Binding an exposed strand on a lactoylglutathione lyase family enzyme

An exposed beta strand offers backbone amides and carbonyls to a partner, but water already satisfies those groups. A binder must replace that water with well-aligned hydrogen bonds while accommodating the nonpolar and charged side chains around them. This was the problem posed by the target, a catechol 2,3-dioxygenase-like lactoylglutathione lyase family enzyme from Micrococcales. All structures and binding outcomes described here were computed, and none was measured.

Target sequence, possibly one domain of the enzyme: MDPAVRPHLDVARFSLPAPPDTPAVRAAVEVLDRYASPAIRAHSWRSWHWALGFGEQLGLPPVDAELLCVAALLHDIGLARAFDAAEPSYEEAGGHVAWAVAAGAGWPAVRRDRLAEVIVRHNWPEVPVDDPDGHLLEIATGLDISGARPDALPTELVDAVLARFPRGELGTEFGALVTAQAQRKPSTQARRLVESGLVGKLAAHPHEHRATGPDHHDT

Starting minibinder, 67 residues: MTEAEFEALFARLKRQAERAREEHRDDPDRPGRVRFWYRGVLYALTYNGDDEADFLAEIRAFLRTLP

The two are predicted to dock like this:
Amino acid sequence: MDPAVRPHLDVARFSLPAPPDTPAVRAAVEVLDRYASPAIRAHSWRSWHWALGFGEQLGLPPVDAELLCVAALLHDIGLARAFDAAEPSYEEAGGHVAWAVAAGAGWPAVRRDRLAEVIVRHNWPEVPVDDPDGHLLEIATGLDISGARPDALPTELVDAVLARFPRGELGTEFGALVTAQAQRKPSTQARRLVESGLVGKLAAHPHEHRATGPDHHDT
Amino acid sequence: MTEAEFEALFARLKRQAERAREEHRDDPDRPGRVRFWYRGVLYALTYNGDDEADFLAEIRAFLRTLP
């Protein structure tokens, strides 16, 4: 059919942005691919896309886009068995991994200290907007884990992200991992998350029963 | 797009189109629309005509334009 003879069909398109193509982001991707479970890997990618989506809506101070991407990719890497720390919280352990990745990528100390700080803060109850990278990561992970702000992002973005990065076993797996962290490290934020109803929030997550979007496997 | 990919996708979109027509009939503010993800792009196809057979033909023709 000649495309010029289709006057009654309106076509809209939406594409997800590509991550920054930098040594730090490539290294973070390799670490995530090597050590994270499929569910944690997908959660980490979704968190980045949520952070970008919230960033489009909010008039925040300037964001370090490369730092935000690395932070989103590695924020939960401390839940991977290889990086499970005896005493530091899992977000502190993730911060240490990210710091080392950034050091290898040549980042100055102040920038990789900021990266680790952003990761550690993502488990604070609230990160203020004067830390814009930290704020975006906190609300992005709050959406993906706890279902906070469930209607804030455009439907097209949410559908595209979930199609590309489905939740898989996240609800069961993440709940079990954080519960284990809380039991072994009761003074850390993992305990607060569990006591705040994490397992119930994961089970009731609005994205678990979203009946939209196409088949997620053919990219 | 392979023939197998085309057939599977079209079958799913046909069901969406039938459902969208029913929903539009019950609520005229709901547009007749189908959505699908293909090779990193989310497509939304909205039909502006009145004929369901033409809607399905337009969907089929559009899918044939994809690489």
């Amino acid at each position: 059919m000649d495309p010029a003879v289709r006057p009654h069909l309106d076509v809209a398109r939406f594409s997800l942005p590509a991550p920054p193509d930098t040594p730090a982001v490539r290294a973070a991707v390799e670490v995530l691919d090597r050590y994270a479970s499929p569910a944690i890997r997908a959660h980490s990618w979704r968190s980045w896309h949520w952070a970008l989506g919230f960033g489009e809506q909010l008039g925040l101070p300037p964001v370090d886009a490369e730092l935000l991407c690395v932070a989103a990719l590695l924020h939960d890497i401390g839940l991977a068995r290889a990086f499970d720390a005896a005493e530091p919280s899992y977000e502190e352990a993730g911060g240490h991994v990210a710091w080392a990745v950034a050091a290898g990528a040549g980042w100055p100390a102040v920038r990789r200290d900021r990266l680790a700080e952003v990761i550690v803060r993502h488990n604070w109850p609230e990160v203020p907007v004067d830390d814009p990278d930290g704020h975006l990561l906190e609300i992005a992970t709050g959406l993906d884990i706890s279902g906070a702000r469930p209607d804030a992002l455009p439907t097209e973005l949410v559908d595209a992200v979930l199609a590309r990065f489905p939740r898989g076993e996240l609800g069961t797996e993440f709940g079990a991992l954080v519960t284990a962290q809380a039991q072994r490290k009761p003074s850390t934020q993992a305990r607060r998350l569990v006591e705040s109803g994490l397992v119930g929030k994961l089970a009731a997550h609005p994205h678990e029963h979203r009946a939209t979007g196409p088949d997620h496997h053919d990219t | 797009m392979t023939e197998a990919e085309f057939e599977a996708l079209f079958a799913r979109l046909k069901r969406q189109a039938e459902r969208a027509r029913e929903e539009h009939r019950d609520d005229p503010d709901r547009p007749g629309r189908v959505r699908f993800w293909y090779r990193g792009v989310l497509y939304a196809l909205t039909y502006n005509g009145d004929d369901e057979a033409d809607f399905l033909a337009e969907i089929r023709a559009f899918l044939r334009t994809l690489p």

In the starting model, the binder's second strand paired with the target through backbone hydrogen bonds, joining binder Leu42, Ala44, Thr46 and Asn48 to target Phe14, Ala12, Asp10 and His8, respectively. The binder's first strand met a target helix at Asp159, Ala163 and Arg164, and its second helix covered target Leu9 and Val11. Each design was built on and compared with the best one so far, called the baseline.

1. L42T seemed to leave predicted affinity for the target lower. In the binder's second strand, Leu42 had paired with target Phe14 and rested against target Glu156 and Ala160. The variant could not be placed reliably. In this setting, the smaller, more polar threonine may have supplied too little packing, and the starting design remained the baseline.

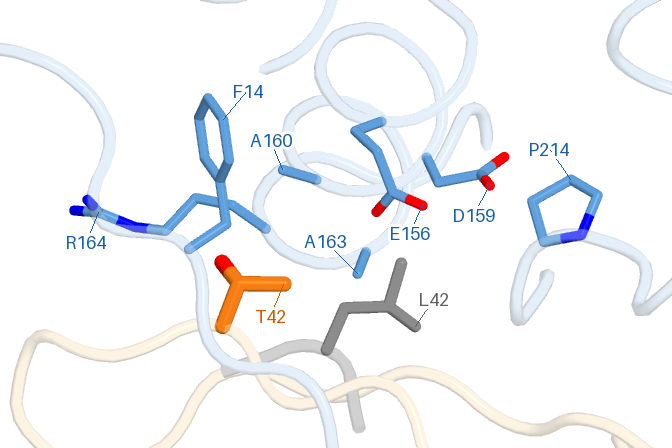
L42T near target Phe14, Glu156 and Ala160, with the old side chain gray, the new one orange and target residues blue. In every panel, a dashed line is a polar contact in that particular model; only those that persist from model to model count as bonds in the text.

2. With V41E, the modeled association with the target deteriorated. Second-strand Val41 had lain against target Arg13, so a salt bridge from glutamate was chemically plausible, but no dependable binding geometry emerged. This contact may rely on nonpolar packing along the arginine. Valine stayed.

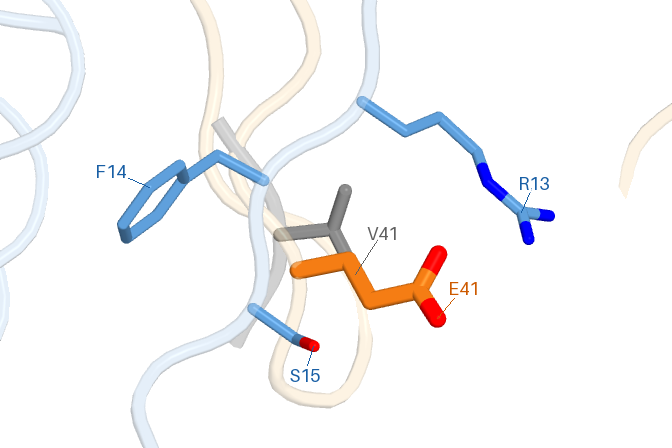
V41E beside target Arg13, Phe14 and Ser15.

3. When N48K was introduced, predicted binding stayed about the same. This binder loop residue lost its hydrogen bond to target Asp10 but kept its backbone pairing with target His8, suggesting that the asparagine side chain contributed little. The substitution was not retained.

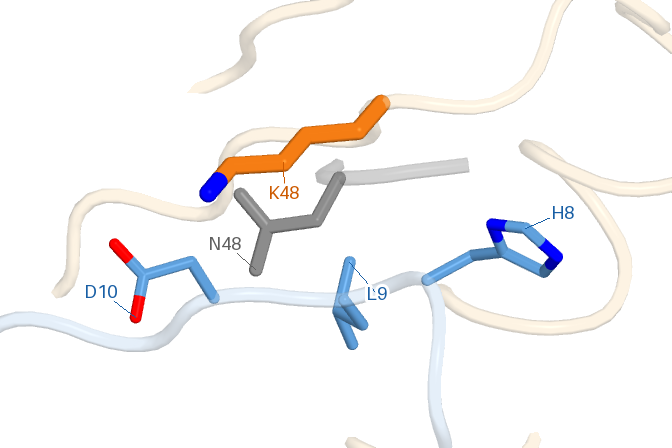
N48K beside target His8, Leu9 and Asp10.

4. Grafting R33K, R35V and V41E onto the baseline loosened its predicted grip. In the binder's first strand, Arg33 had lacked a steady partner and Arg35 had formed a salt bridge with target Asp159, while second-strand Val41 had touched target Arg13. No convincing complex remained. V41E had been unfavorable alone and could account for the result, so the other two could not be judged. All three were set aside.

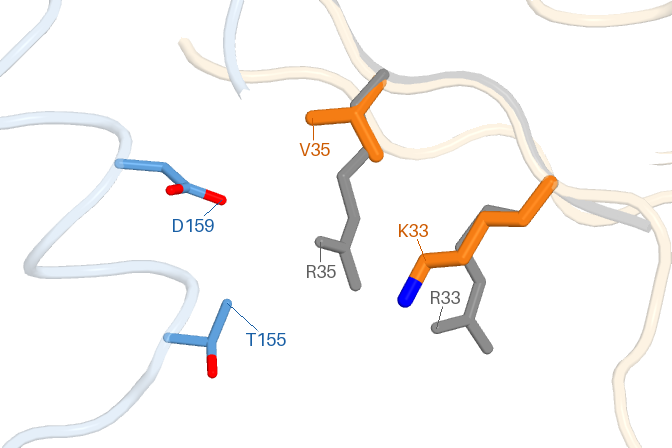
R35V and R33K laid onto the earlier design's pose, near target Thr155 and Asp159.

5. With L45A, the modeled complex seemed more loosely bound. Second-strand Leu45 had covered target Leu9 and Val11, and the variant's placement was uncertain. Alanine's methyl group was probably too small for this hydrophobic patch, and the baseline stood.

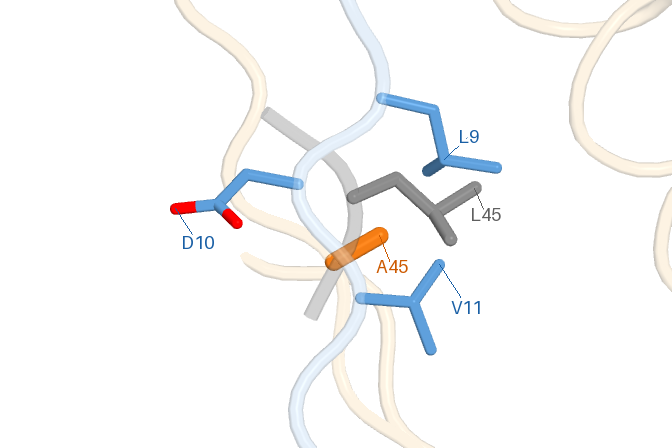
L45A opposite target Leu9, Asp10 and Val11.

6. When L45K was modeled, the complex was destabilized. The packing of binder Leu45 against target Leu9 and Val11 again gave way to an unreliable arrangement. Lysine has ample length, but placing its charge among nonpolar groups was likely costly. Leucine was kept.

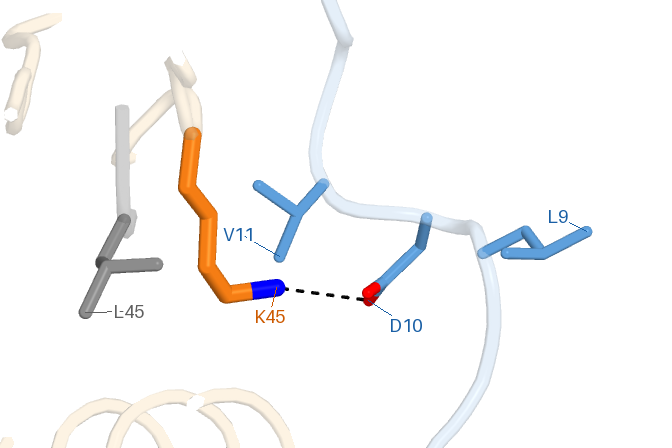
L45K opposite target Leu9, Asp10 and Val11.

7. Together, L42T, A44I and E58A seemed to leave predicted affinity higher. The binder shifted on the target. Its Thr42 still paired with target Phe14 and, though lacking leucine's contact with target Glu156, hydrogen-bonded to the backbone of target Ala160. Binder Ile44 kept the pairing with target Ala12, and second-helix Ala58 kept the contact with target Leu9. Binder Arg33 and Arg35 gained packing against target Thr212 and Asp159, respectively. Since L42T alone had been unfavorable, its effect apparently depended on its companions. The trio became the baseline.

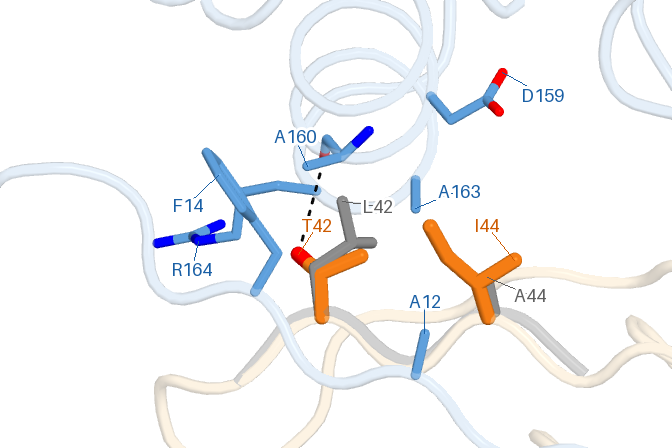
L42T and A44I near target Ala12, Phe14 and Ala160, with the old binder laid onto the new pose.

8. With V41Y, the computed association seemed to hold. Tyrosine preserved the second strand's packing against target Arg13 and reached target Ser15. Binder Thr42 also met target Ala163, and binder Ile44 met target Phe14 and Asp159. These extra contacts brought no clear benefit, so valine remained.

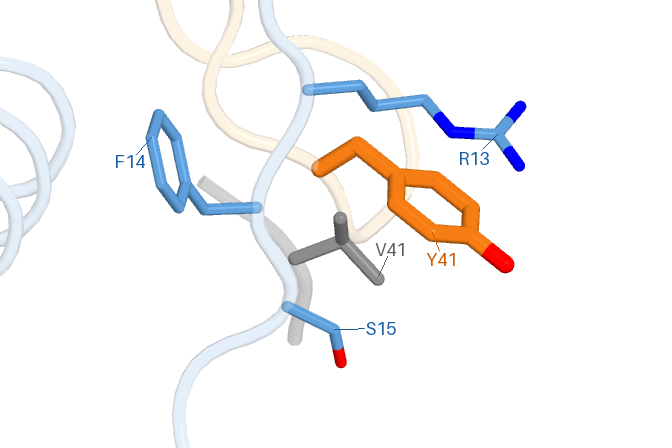
V41Y beside target Arg13, Phe14 and Ser15.

9. When I44L was introduced, expected binding stayed about the same. Both isomers paired with target Ala12 through the second strand's backbone, suggesting that side-chain branching mattered little here. The baseline kept isoleucine.

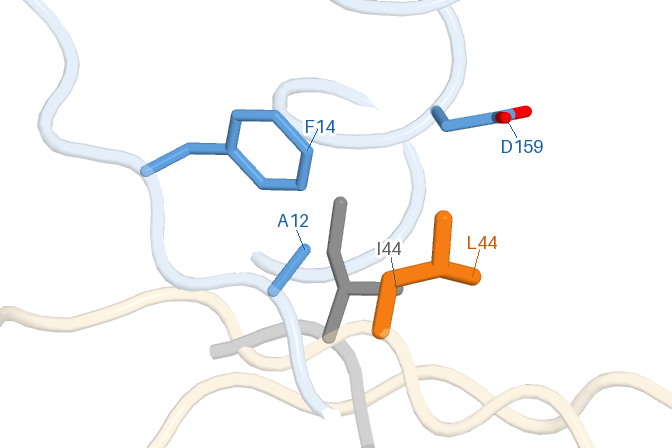
I44L near target Ala12, Phe14 and Asp159.

10. Grafting R35V onto the baseline improved its predicted grip. First-strand Arg35 had touched target Ala163 and formed a salt bridge with target Asp159, whereas valine packed against target Asp159 and Thr212. The binder's first helix also gained contacts with the target's C-terminal tail: its Arg15 met target Asp215, its Gln16 met target Thr212, and its Arg19 hydrogen-bonded to the backbone of target Ala211. The compact valine may have made room for the tail, outweighing the lost salt bridge. R35V was carried forward.

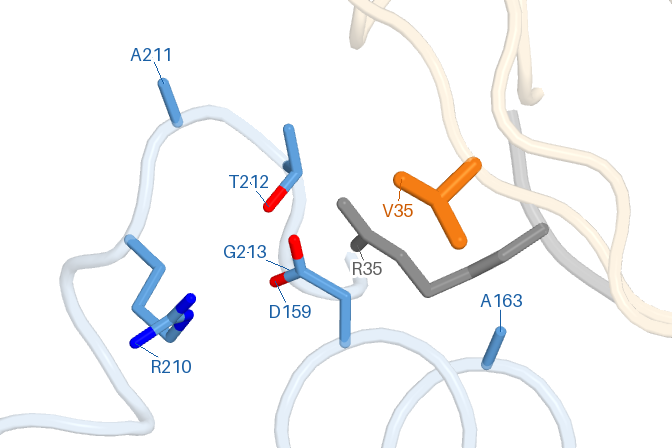
R35V near target Asp159, Ala163, Ala211 and Thr212.

11. With W37Q, T42Q and A57E, the modeled complex seemed far more loosely bound. On the binder's strands, Trp37 had covered target Ala163 and Arg164, and Thr42 had fitted against target Phe14 and Ala160. Second-helix Ala57 had only grazed target Arg6. The variant had no trustworthy placement. Losing the broad indole surface was one plausible cause, though the substitutions were not separated, and none was kept.

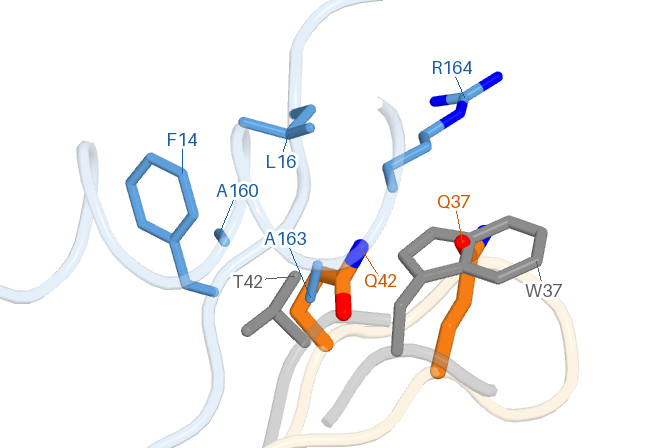
T42Q and W37Q near target Phe14, Ala160, Ala163 and Arg164.

12. When E23L, N48S and F62P were modeled, the complex was greatly destabilized. First-helix Leu23 and loop Ser48 preserved their predecessors' contacts with target Ala211 and His8. Binder Phe62 had rested on target Val11, whereas proline merely brushed target Leu9. Binder Ile59 reached that leucine too, but binder Arg15 and Arg19 lost contacts with the target's tail. Proline may have both removed aromatic packing and distorted the second helix. The design was discarded.

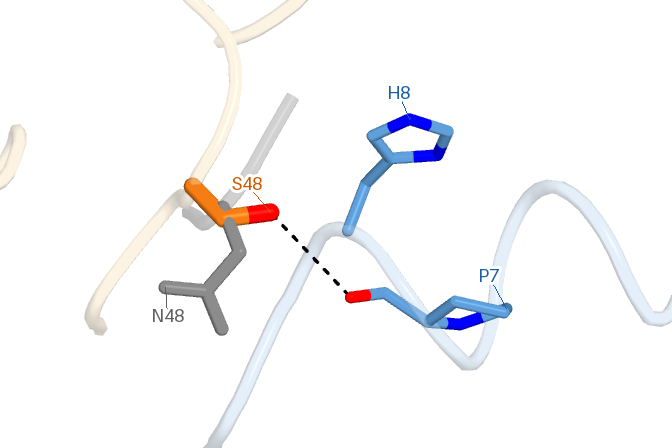
N48S beside target Pro7 and His8.

13. W37Q, A58Q and F62M seemed to leave predicted affinity lower. Binder Gln37 still touched target Arg164 but no longer Ala163, and binder Met62 maintained the contact with target Val11. Where binder Ala58 had met target Arg6 and Leu9, glutamine packed against target His8 and Leu9 and hydrogen-bonded to the target backbone at Pro7 and Leu9. Binder Leu45, Tyr47 and Asn48 also gained contacts nearby. These additions perhaps could not repay the loss of two aromatic side chains, and the baseline stood.

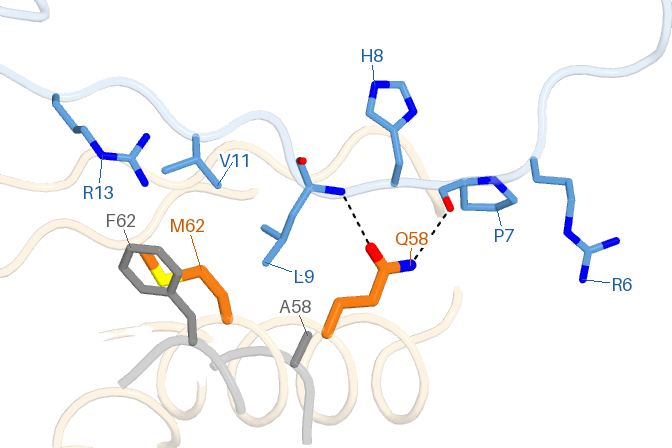
A58Q and F62M near target Pro7, His8, Leu9 and Val11.

14. With L45V, the predicted association seemed to hold. Second-strand Leu45 touched target Val11 in this baseline, and valine touched both target Leu9 and Val11. Taken with the earlier alanine and lysine designs, this suggested a preference for a branched hydrophobic side chain. Leucine stayed.

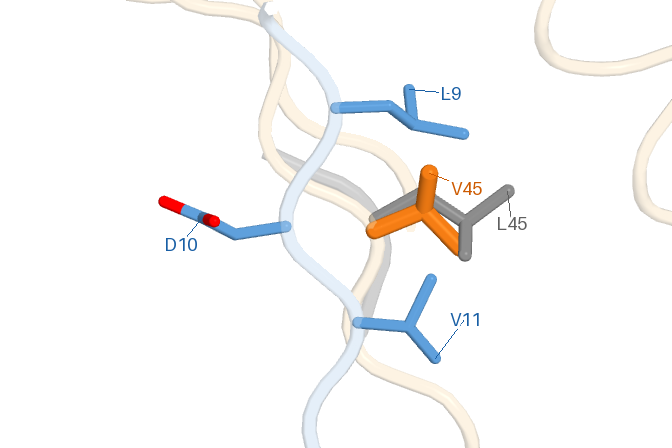
L45V opposite target Leu9, Asp10 and Val11.

15. When Y43Q, T46L and F62E were introduced, computed binding weakened sharply. On the second strand, Gln43 kept tyrosine's packing against target Arg13 and added a hydrogen bond, while Leu46 added packing to the pairing with target Asp10. Binder Glu62 left target Val11, touching target Leu9 and forming a salt bridge with target Arg13. Despite some new packing elsewhere, binder Tyr47 and Asn48 lost their hold on target His8, as did binder Gln16 on target Thr212. Charge beside the hydrophobic patch was a plausible but unisolated cause. Nothing was retained.

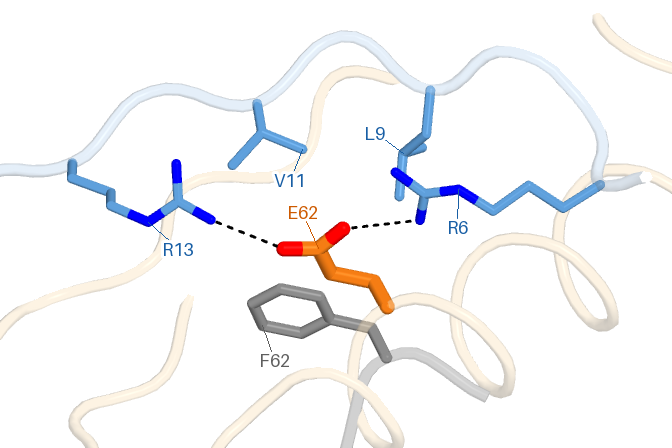
F62E near target Leu9, Val11 and Arg13.

16. Grafting Y47W onto the baseline improved its modeled grip. At the end of the second strand, tyrosine had touched target His8, whereas tryptophan spanned target His8 and Leu9. Binder Leu45 and Phe55 gained packing against target Leu9, and binder Asn48 against target His8. The larger ring probably consolidated this cluster, and the design became the baseline.

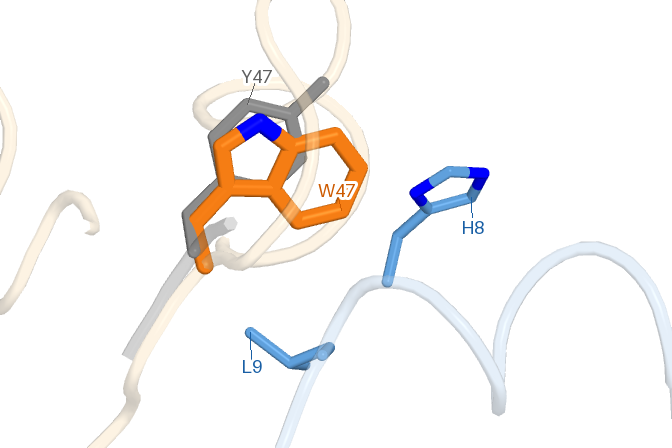
Y47W beside target His8 and Leu9.

17. With R12Q, P31R and F55I, the predicted complex seemed more tightly bound. Binder Arg12 and Pro31 had lacked steady partners, but first-helix Gln12 met target Pro214 and loop Arg31 formed a salt bridge with target Asp10. Second-helix Phe55 had packed against target Leu9, whereas isoleucine only skimmed target Pro7. Binder Gln16 moved from target Thr212 to hydrogen-bond with the backbone of target Gly213, and binder Arg33 met target Thr212. The new charge pair and tail contacts may have outweighed the contacts with target His8 lost by binder Trp47 and Asn48, although no single substitution could be credited. All three were kept.

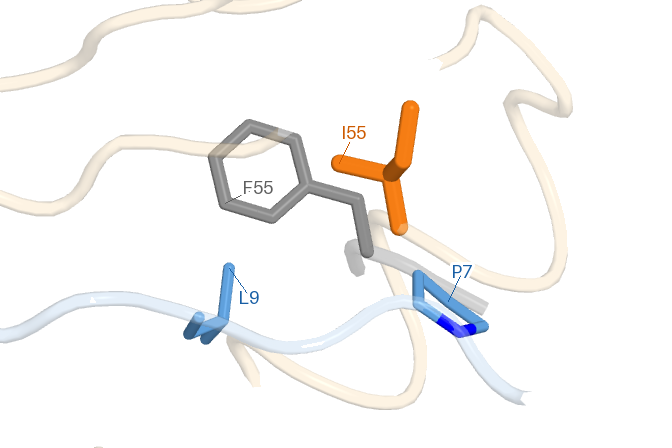
F55I near target Pro7 and Leu9.

Design 17 was the best overall and was predicted to bind far better than the start, with a confidently modeled interface. It carried R12Q, P31R, R35V, L42T, A44I, Y47W, F55I and E58A.

Final sequence: MTEAEFEALFAQLKRQAERAREEHRDDPDRRGRVVFWYRGVTYILTWNGDDEADILAAIRAFLRTLP

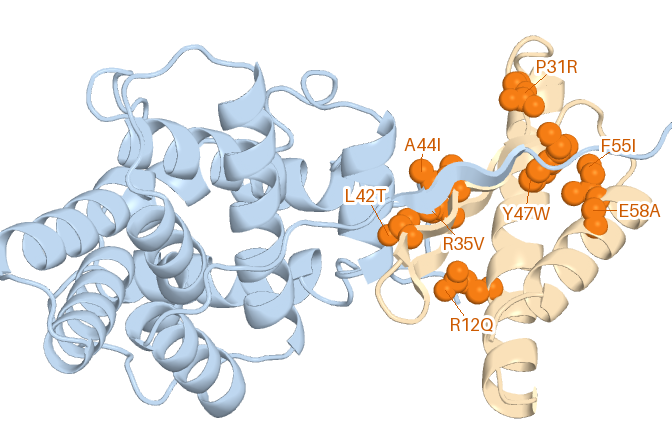
The final complex, with the target pale blue, the binder pale orange and side chains that differ from the start as orange spheres.

The predictions favored a binder whose positions 42, 44 and 46 paired through the backbone with target Phe14, Ala12 and Asp10. Threonine at 42 was favored in company with Ile44 and Ala58, but not alone, and leucine served about as well at 44. Around target Leu9 and Val11, the models preferred nonpolar cover from the binder: leucine or valine at 45, tryptophan at 47 and, judging only from combined substitutions, phenylalanine at 62. Valine or tyrosine at binder position 41 suited target Arg13.

Against the target helix, the predictions favored a compact valine at binder position 35 and probably tryptophan at 37. The better designs also engaged the target's tail through polar first-helix residues, including Arg15, Gln16 and Arg19, and the best paired binder Arg31 with target Asp10. The models argued against glutamate at binder position 41, alanine or lysine at 45 and, less certainly, glutamine at 37 and proline or glutamate at 62. Added hydrogen bonds or salt bridges did not rescue predicted binding in designs that gave up the aromatic side chains at 37 or 62.